Our target was dihydrofolate reductase from Candidatus Paceibacterota, an enzyme of folate metabolism.

The target sequence was: MHVFLIAAISADGFLGQDETHNSMEWTSEEDSQWFWQRTEQAGAIVMGRKTFGATRRPYTPLPKRKNYVLTSDPVPWQVKSEYPLSRLEYTNLSPKELVKFAEKESTELGFSELAVCGGSSVYSQFLLADLLDTLYLTRENNVKLGEGIPLFAAISLAEALKKYQLIQETALNDHGTVMQEWGRKK

The binder, an 88-residue minibinder, began as: MEKPIIALIVEDEDSGEEYAATVFKKVDEDGDIDYYMKVFDEYGKKVAKINLNEYEEDELDEDLLKEVLKPVFPGKKFKIYVFEPPKN

Folding the sequences together gives this model.
Amino acid sequence: MHVFLIAAISADGFLGQDETHNSMEWTSEEDSQWFWQRTEQAGAIVMGRKTFGATRRPYTPLPKRKNYVLTSDPVPWQVKSEYPLSRLEYTNLSPKELVKFAEKESTELGFSELAVCGGSSVYSQFLLADLLDTLYLTRENNVKLGEGIPLFAAISLAEALKKYQLIQETALNDHGTVMQEWGRKK
Amino acid sequence: MEKPIIALIVEDEDSGEEYAATVFKKVDEDGDIDYYMKVFDEYGKKVAKINLNEYEEDELDEDLLKEVLKPVFPGKKFKIYVFEPPKN
């Protein structure tokens, strides 16, 4: 199963100014369209609980894909929800355990990829577990946040990218939004 | 400032399209409390905002929220799923 990171970062390398800063407030419309299309194509996503509550659609799953939400206490949420587990599942599995679990479900639910959608803690956990086959990084080159939450908590982006090579770079608009695809080095 | 207190998925029963409808509580700097619902389509675009200030917070249950959603979906049958945000 193909596991990939998808993220938008400011010109100065941040996901947002703080943990509650909604990326949709400062990212381009073209990045938003790319994110929705690419994650729908994947058929499954994973995000942290704080990110799940900080989106434009807080605490609701994205349609047409399986939504995994990483939380230390998933049981109360699953019991209270009538919404199908084929669309939304709270879990305390580690990233490695979740990838194995999602691989089993991929056959039954008809998805082939898992999109890691953040936040910084979740991105870092998947990176450190060496689970990321591809990095899709949208660079918003005309937006500087000044300070904020880095893409990875434990290491710099430059350090993380040493294990990856740039495969493709695509301008998403004429305003400085560039989508990069990074693959593993052989 | 604004805090989501009730989250809903609204499913159009004919098309299967899923909307997100979230009830927010906002306490302004003067201590005034506003309740409102924002409705988002499948692509994250806001398609409605509904003022809920005529109700007490404990009146905002599934049956009421279904009624206030009817004008957003005129002539359509829809089903709602209620997700409660964590209280912590």
């Amino acid at each position: 199963m193909h596991v990939f990171l998808i993220a938008a970062i400011s010109a100065d390398g941040f996901l947002g100014q703080d943990e509650t800063h909604n990326s949709m407030e400062w990212t381009s419309e073209e990045d938003s369209q790319w994110f929705w299309q690419r994650t729908e194509q994947a058929g499954a996503i994973v995000m942290g609980r704080k990110t799940f509550g900080a989106t434009r659609r807080p605490y609701t799953p994205l349609p047409k894909r399986k939504n995994y939400v990483l939380t230390s206490d998933p049981v109360p949420w699953q019991v209270k929800s009538e919404y199908p587990l084929s669309r939304l599942e709270y879990t305390n599995l580690s990233p490695k355990e979740l990838v194995k679990f999602a691989e089993k479900e991929s056959t039954e639910l008809g998805f082939s990829e898992l999109a890691v959608c953040g936040g910084s803690s979740v991105y870092s956990q998947f990176l450190l577990a060496d689970l990321l086959d591809t990095l899709y990084l949208t660079r918003e080159n005309n937006v500087k946040l000044g300070e904020g939450i880095p893409l990875f908590a434990a290491i710099s982006l430059a350090e993380a990218l040493k294990k990856y090579q740039l495969i493709q770079e695509t301008a998403l608009n004429d305003h400085g939004t560039v989508m990069q695809e990074w693959g593993r080095k052989k | 400032m604004e805090k989501p207190i009730i989250a809903l998925i609204v499913e159009d029963e004919d098309s299967g399209e899923e909307y997100a409808a979230t009830v927010f509580k906002k306490v302004d700097e003067d201590g005034d409390i506003d309740y409102y619902m924002k409705v988002f389509d499948e692509y994250g675009k806001k398609v409605a905002k509904i003022n809920l200030n005529e109700y007490e917070e404990d009146e905002l249950d599934e049956d009421l929220l279904k009624e206030v959603l009817k004008p957003v979906f005129p002539g359509k049958k829809f089903k709602i799923y209620v997700f409660e945000p964590p209280k912590n």

The site centred on a target loop running from Arg56 to Lys64, which mixed positive charges with prolines, Tyr59 and Thr60. Around it lay Trp36, Arg49 and Trp77 in helices, a second loop carrying Glu82, Tyr83 and Arg87, and Leu88 and Tyr90 on a strand. The binder faced this surface with its own strands and loops, and the starting design served as our first lead.

All structures and binding effects here were model predictions, so experiments might show something different.

## Variant 1: positions 20 and 42

We began with Ala20→Glu and Glu42→Met. The binder's Ala20, on its second strand, had rested against target Arg57, and Glu42, in a loop, against target Pro63.

With these mutations in place, predicted binding was far weaker than for the current lead, and no reliable pose emerged. A glutamate beside an arginine looked attractive on paper, but it may not have fitted, or the loss of Glu42 may have mattered.

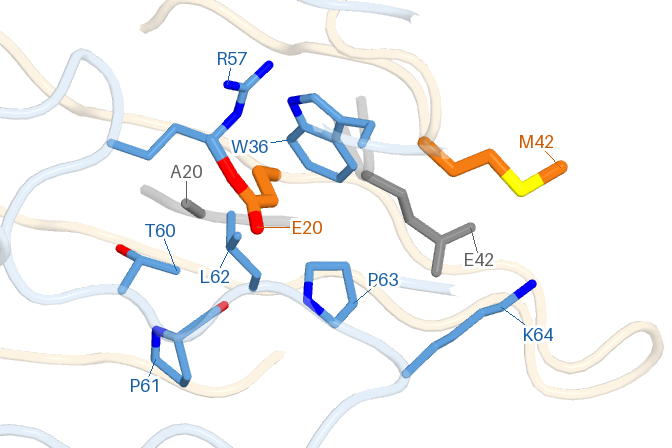
Ala20→Glu and Glu42→Met near target Arg57 and Pro63, with old side chains gray, new ones orange and target residues blue. Here and below, any dashes link polar atoms that lie close in one sampled model; the discussion ignores those that don't recur across predictions.

## Variant 2: positions 7, 44, 81 and 86

Next came Ala7→Thr, Gly44→Tyr, Tyr81→Leu and Pro86→Phe. Ala7 had touched target Tyr59, Gly44 had hydrogen-bonded through its backbone to Arg56, Tyr81 had lain against Glu82 and Tyr83, and Pro86 had met Tyr59 and Trp77.

Predicted binding went down relative to the current lead. The pose shifted, with Tyr44 nestling among target residues including Trp36, Arg56 and Arg57, and Thr7 bonding to the Pro58 backbone. But binder positions 18, 81 and 83 let go of target Tyr83, which perhaps outweighed those gains.

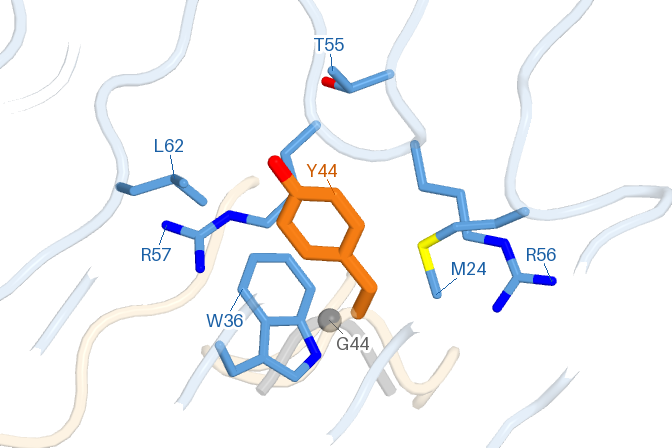
Gly44→Tyr among target Met24, Trp36, Thr55, Arg56, Arg57 and Leu62.

## Variant 3: positions 18, 20, 24 and 41

This variant combined Glu18→Ala, Ala20→Tyr, Phe24→Met and Asp41→Gln. Glu18 had hydrogen-bonded to target Tyr83, Phe24 had covered Pro58, Ala20 had met Arg57, and Asp41 had only grazed it.

Modelled binding remained comparable. In a shifted pose, Tyr20 reached target Trp36 and Arg57, and Ala18 met Pro63 and Lys64, while Met24 and Gln41 found no lasting partner. Contacts with target Tyr59 and Pro58 were lost, so gains and losses seemed to cancel.

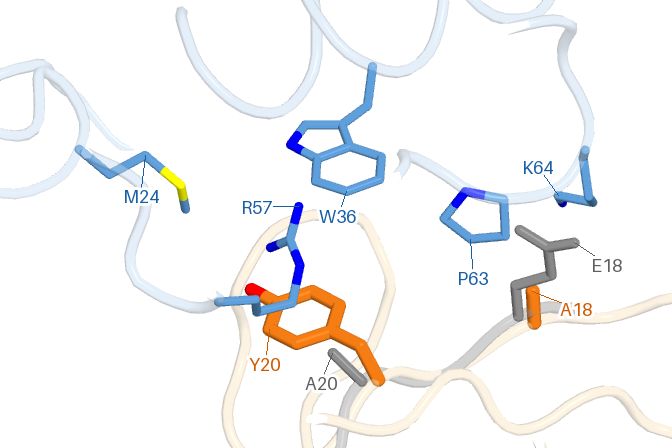
Glu18→Ala and Ala20→Tyr near target Trp36, Arg57, Pro63 and Lys64, with the old binder laid onto the new pose.

## Variant 4: positions 19, 20, 40 and 85

Here the mutations were Tyr19→Met, Ala20→Gly, Phe40→Met and Pro85→Tyr. Tyr19 had brushed target Arg57, Ala20 had rested on it, Phe40 had spanned Arg56 and Arg57, and Pro85 had touched Tyr59.

With these in place, binding was predicted to be much weaker, and the binder could not be placed with confidence. Glycine tends to destabilize strands, which offered one possible cause among several.

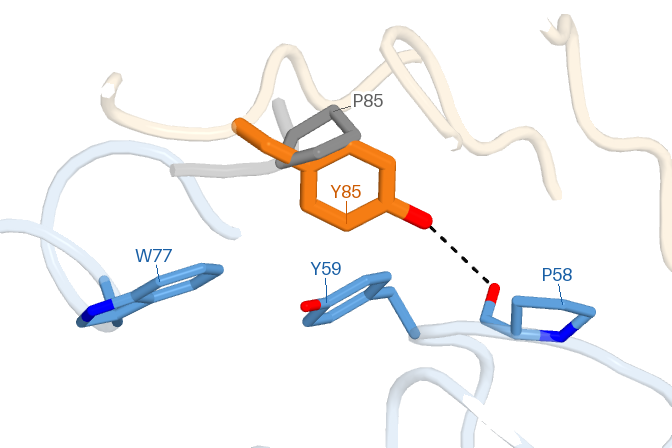
Pro85→Tyr beside target Pro58, Tyr59 and Trp77.

## Variant 5: positions 18, 20, 24 and 40

Then came Glu18→Arg, Ala20→Lys, Phe24→Val and Phe40→Val. The original residues had engaged target Tyr83 and the stretch from Arg56 to Pro58.

Predicted binding fell sharply, leaving no dependable pose. The variant brought positive charge toward an arginine-rich surface and shrank both aromatic side chains, and either could have hurt.

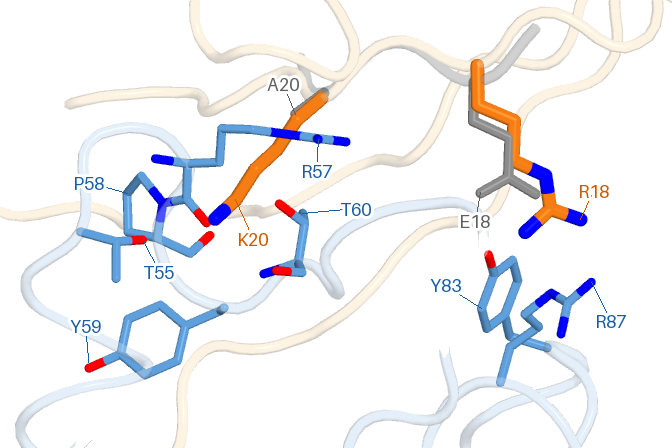
Glu18→Arg and Ala20→Lys near target Arg57, Tyr83 and Arg87, with the variant laid onto the earlier design's pose.

## Variant 6: positions 18 and 85

Glu18→Asp and Pro85→Asp replaced the binder's hydrogen-bond partner for target Tyr83 and a loop residue that had touched Tyr59.

Computed binding stayed comparable. Asp18 formed a salt bridge with target Arg57, Asp85 moved against Trp77, and binder Thr22 lost Pro58. The acids suited a positive site, but apparently just exchanged old contacts for new ones.

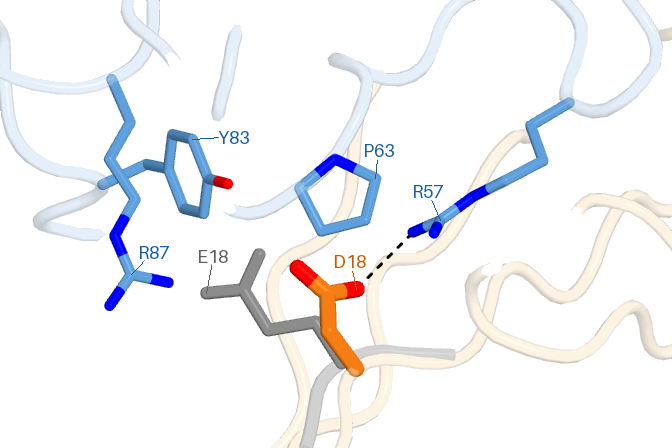
Glu18→Asp with target Arg57, Pro63, Tyr83 and Arg87.

## Variant 7: positions 4 and 40

Pro4→Val changed a first-strand residue lying on target Pro58 and Tyr59, and Phe40→Tyr changed the third-strand ring against Arg56 and Arg57.

With both in place, expected binding was about the same as for the current lead. Val4 kept proline's contacts, as suited another small nonpolar side chain. Tyr40 held only target Arg56, and binder Phe24 slipped off Pro58, at no evident net cost.

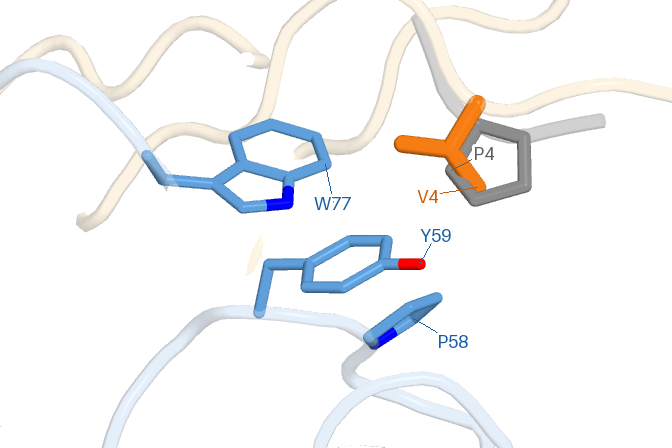
Pro4→Val beside target Pro58, Tyr59 and Trp77.

## Variant 8: positions 7 and 84

The next pair was Ala7→Asn and Glu84→Arg. Ala7 had touched target Tyr59, while Glu84 had only skimmed Trp77 and Lys80.

Predicted binding was flat. Asn7 hydrogen-bonded to target Thr60 and the Pro58 backbone, and Arg84 made no stable contact. The pose shifted, adding a salt bridge to target Lys64, but binder positions 4, 9 and 20 lost packing. The new polar contacts seemed merely to compensate.

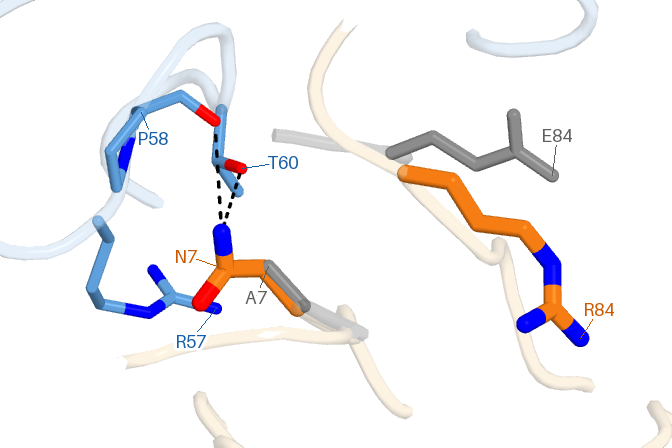
Ala7→Asn and Glu84→Arg, shown with target Arg57, Pro58 and Thr60 and the old binder laid onto the new pose.

## Variant 9: positions 8, 81, 85 and 86

This variant carried Leu8→Phe, Tyr81→His, Pro85→Ala and Pro86→Asn. Leu8 had grazed target Thr60, Tyr81 had lain on Glu82 and Tyr83, and both prolines had met Tyr59, with Pro86 also reaching Trp77.

Modelled binding deteriorated greatly, and no convincing pose was found. Removing both prolines may have loosened the binder's tail, though the other mutations could equally have been responsible.

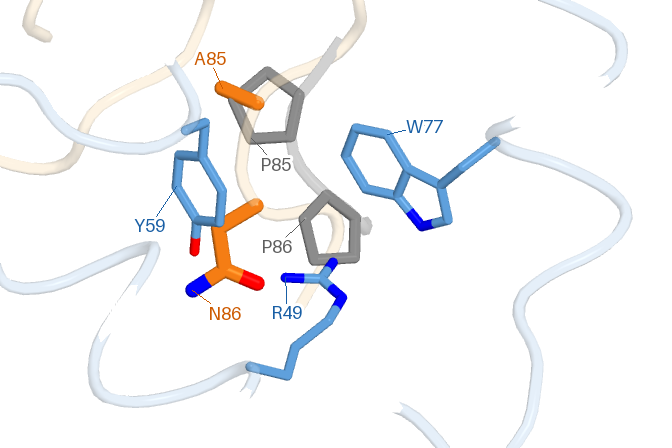
Pro85→Ala and Pro86→Asn near target Arg49, Tyr59 and Trp77, with the variant laid onto the earlier design's pose.

## Variant 10: positions 18, 40, 42 and 84

Next were Glu18→Arg, Phe40→Trp, Glu42→Leu and Glu84→Leu. Glu18 had bonded to target Tyr83, Phe40 had met Arg56 and Arg57, Glu42 had touched Pro63, and Glu84 had sat at the edge near Trp77.

With these in place, predicted binding was far weaker, and the pose became uncertain. Losing three acids and gaining an arginine plausibly left the binder ill matched to this positive surface.

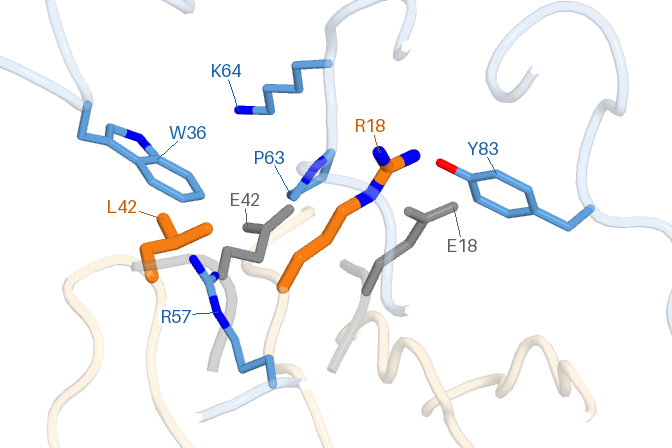
Glu18→Arg and Glu42→Leu near target Trp36, Arg57, Pro63, Lys64 and Tyr83.

## Variant 11: positions 24, 42, 81 and 84

We then had Phe24→Arg, Glu42→Arg, Tyr81→Met and Glu84→Phe. The first three positions had contacted target Pro58, Pro63 and the Glu82–Tyr83 pair respectively, while Glu84 had been peripheral.

Computed binding dropped steeply, with no trustworthy pose. Charge repulsion was again a candidate, as was the loss of aromatic packing.

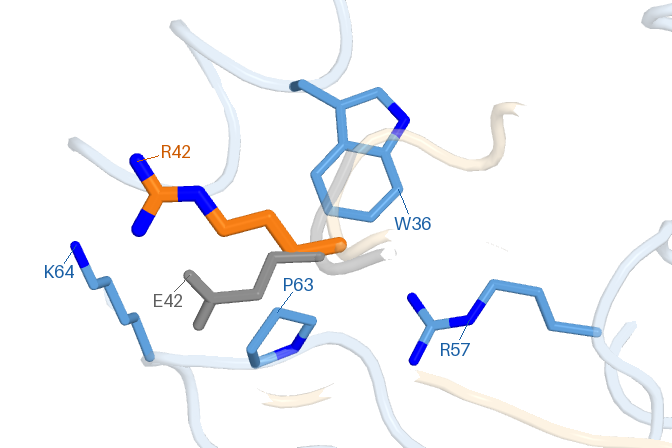
Glu42→Arg beside target Trp36, Arg57, Pro63 and Lys64.

## Variant 12: positions 40, 43, 81 and 85

Here we had Phe40→Trp, Tyr43→Phe, Tyr81→Leu and Pro85→Val. Phe40 had faced target Arg56 and Arg57, Tyr43 had brushed Trp36 and Lys64, Tyr81 had met Glu82 and Tyr83, and Pro85 had touched Tyr59.

Predicted binding deteriorated markedly, and the binder found no settled position. Charge was unchanged, so shape was the likelier problem, perhaps the bulky Trp40 or the missing Tyr81 ring.

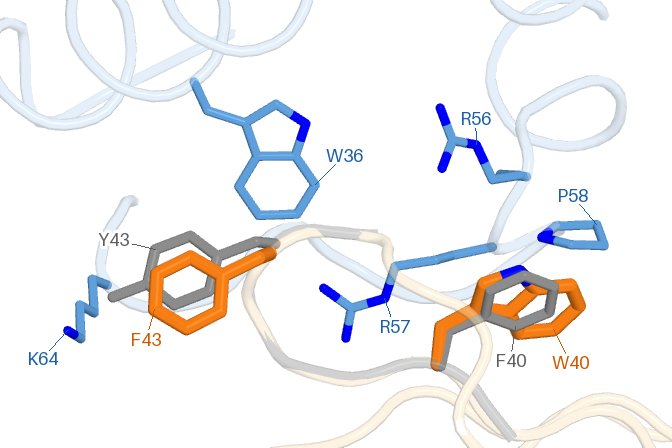
Phe40→Trp and Tyr43→Phe near target Trp36, Arg56, Arg57 and Lys64, with the variant laid onto the earlier design's pose.

## Variant 13: positions 45 and 81

Lys45→Trp altered a loop residue with no regular target contact, and Tyr81→Ile altered the fifth-strand residue against target Glu82 and Tyr83.

With this pair in place, binding was predicted to be weaker, and the pose was unreliable. Every variant lacking binder Tyr81 had fared worse, suggesting that its ring mattered, although it was never changed alone.

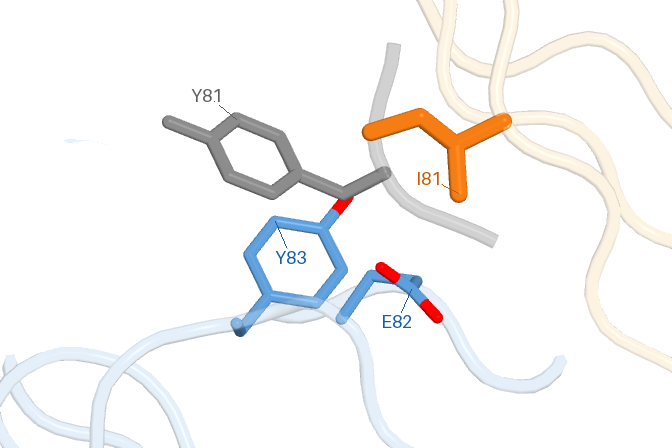
Tyr81→Ile against target Glu82 and Tyr83.

## Variant 14: positions 22 and 40

Thr22→Ile and Phe40→Leu fell on the second and third strands, where Thr22 had touched target Pro58, and Phe40 had touched Arg56 and Arg57.

Predicted binding went up, and this variant became the current lead. Ile22 stayed on target Pro58 and Leu40 on Arg57. Binder Glu42 gained a backbone hydrogen bond to Arg57 and Tyr43 settled against Trp36, although Phe24 left Pro58. Medium-sized aliphatic side chains may have fitted this loop better, but their contributions could not be separated.

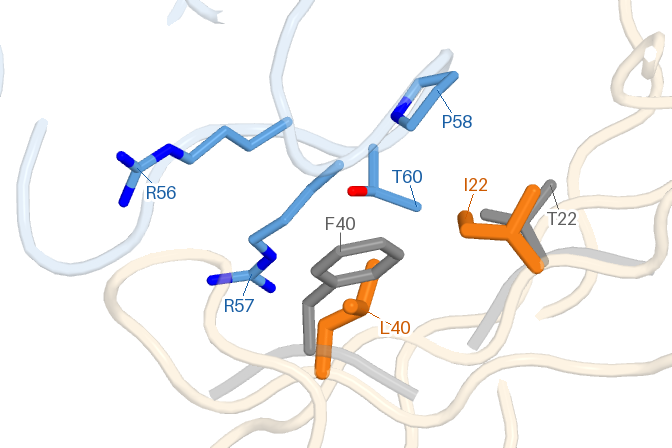
Thr22→Ile and Phe40→Leu against target Arg56, Arg57, Pro58 and Thr60.

## Variant 15: positions 22 and 45

On that background came Ile22→Trp and Lys45→His. Ile22 had rested on target Pro58, and Lys45 now lightly touched Arg56.

Modelled binding deteriorated, so both mutations were dropped. Trp22 spread across target Arg57, Pro58 and Thr60 and bonded to the Pro58 backbone, while His45 made no lasting contact. However, binder Ala20 and Leu40 lost their packing, suggesting that the large ring displaced its neighbours.

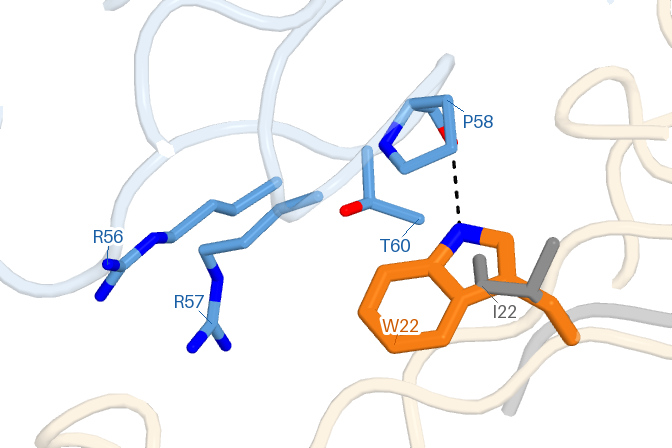
Ile22→Trp beside target Arg56, Arg57, Pro58 and Thr60.

## Variant 16: positions 4, 44, 74 and 83

This variant combined Pro4→Val, Gly44→Asp, Pro74→Lys and Phe83→Val. Pro4 had lain on target Pro58 and Tyr59, Gly44 had skirted Trp36, Arg56 and Arg57, and Phe83 had met Pro61, Tyr83 and Leu88. Pro74 had no stable contact.

With these in place, predicted binding was stronger than for the current lead, and all four were carried forward. Asp44 lay against target Trp36 and Arg56 and formed a salt bridge with Arg57. Val4 kept the old contacts, Lys74 stayed clear, and Val83 touched the target only lightly. The salt bridge was the most plausible contributor, though it was never tested separately.

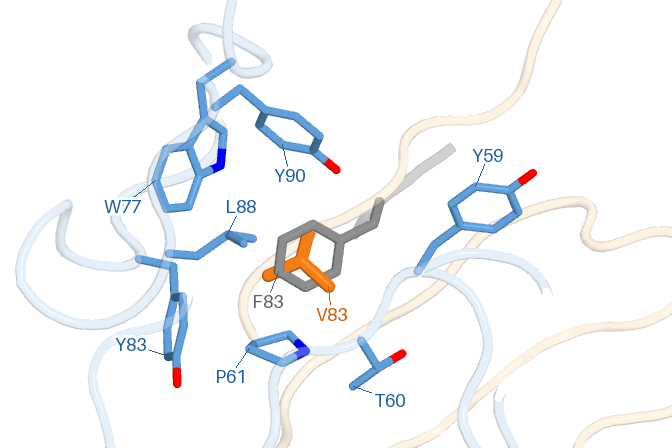
Phe83→Val near target Tyr59, Thr60, Pro61, Tyr83 and Leu88.

## Variant 17: positions 3 and 43

Lys3→Glu changed a first-strand residue with no sustained target contact, and Tyr43→Ser changed a loop residue that by now only grazed target Trp36 and Lys64.

Predicted binding rose, and both mutations were kept. Glu3 found no partner and Ser43 just brushed Trp36, while binder Ile22 and Val83 replaced Ile9 against target Thr60. These contacts did not clearly explain the gain, though a more negative binder may have helped.

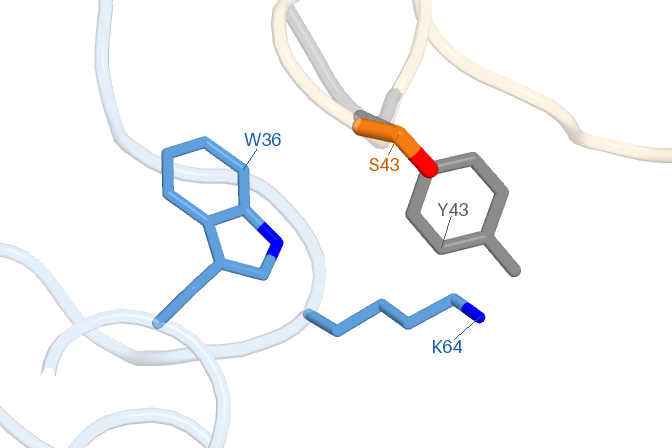
Tyr43→Ser beside target Trp36 and Lys64.

## The final design

Variant 17 was the best overall, with a confidently modelled interface and far stronger predicted binding than the start. It carried Lys3→Glu, Pro4→Val, Thr22→Ile, Phe40→Leu, Tyr43→Ser, Gly44→Asp, Pro74→Lys and Phe83→Val.

Its sequence was: MEEVIIALIVEDEDSGEEYAAIVFKKVDEDGDIDYYMKVLDESDKKVAKINLNEYEEDELDEDLLKEVLKPVFKGKKFKIYVVEPPKN

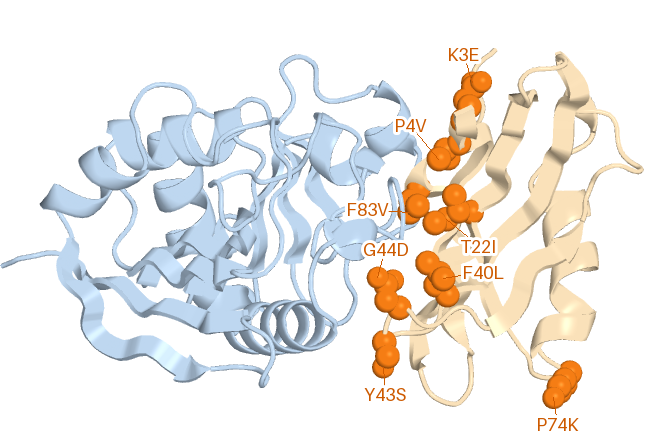
The final complex, with the target pale blue, the binder pale orange and side chains that differ from the start as orange spheres.

So what did this target want? The predictions favored nonpolar side chains of modest size along its central loop: binder Val4 on Pro58 and Tyr59, Ile9 on Pro61, Ala20 and Val83 on Thr60, and Ile22 and Leu40 on Arg57. Aromatic rings remained at binder Phe24, on Pro58, and Tyr81, against Glu82 and Tyr83.

Around that packing, they favored acids. Binder Asp44 paired with target Arg57, Glu18 with Arg87 and Glu84 with Arg49, while Glu42 lay against Pro63 and Lys64.

The mutations to avoid were less certain, since none came alone. Poorer predicted binding accompanied added positive charge at binder positions 18, 20, 24 or 42, glutamate or glycine at 20, tryptophan at 22 or 40, and every replacement of Glu42 or Tyr81. Above all, the predictions favored side chains that complemented the target's arginines without costing their neighbours the packing they already had.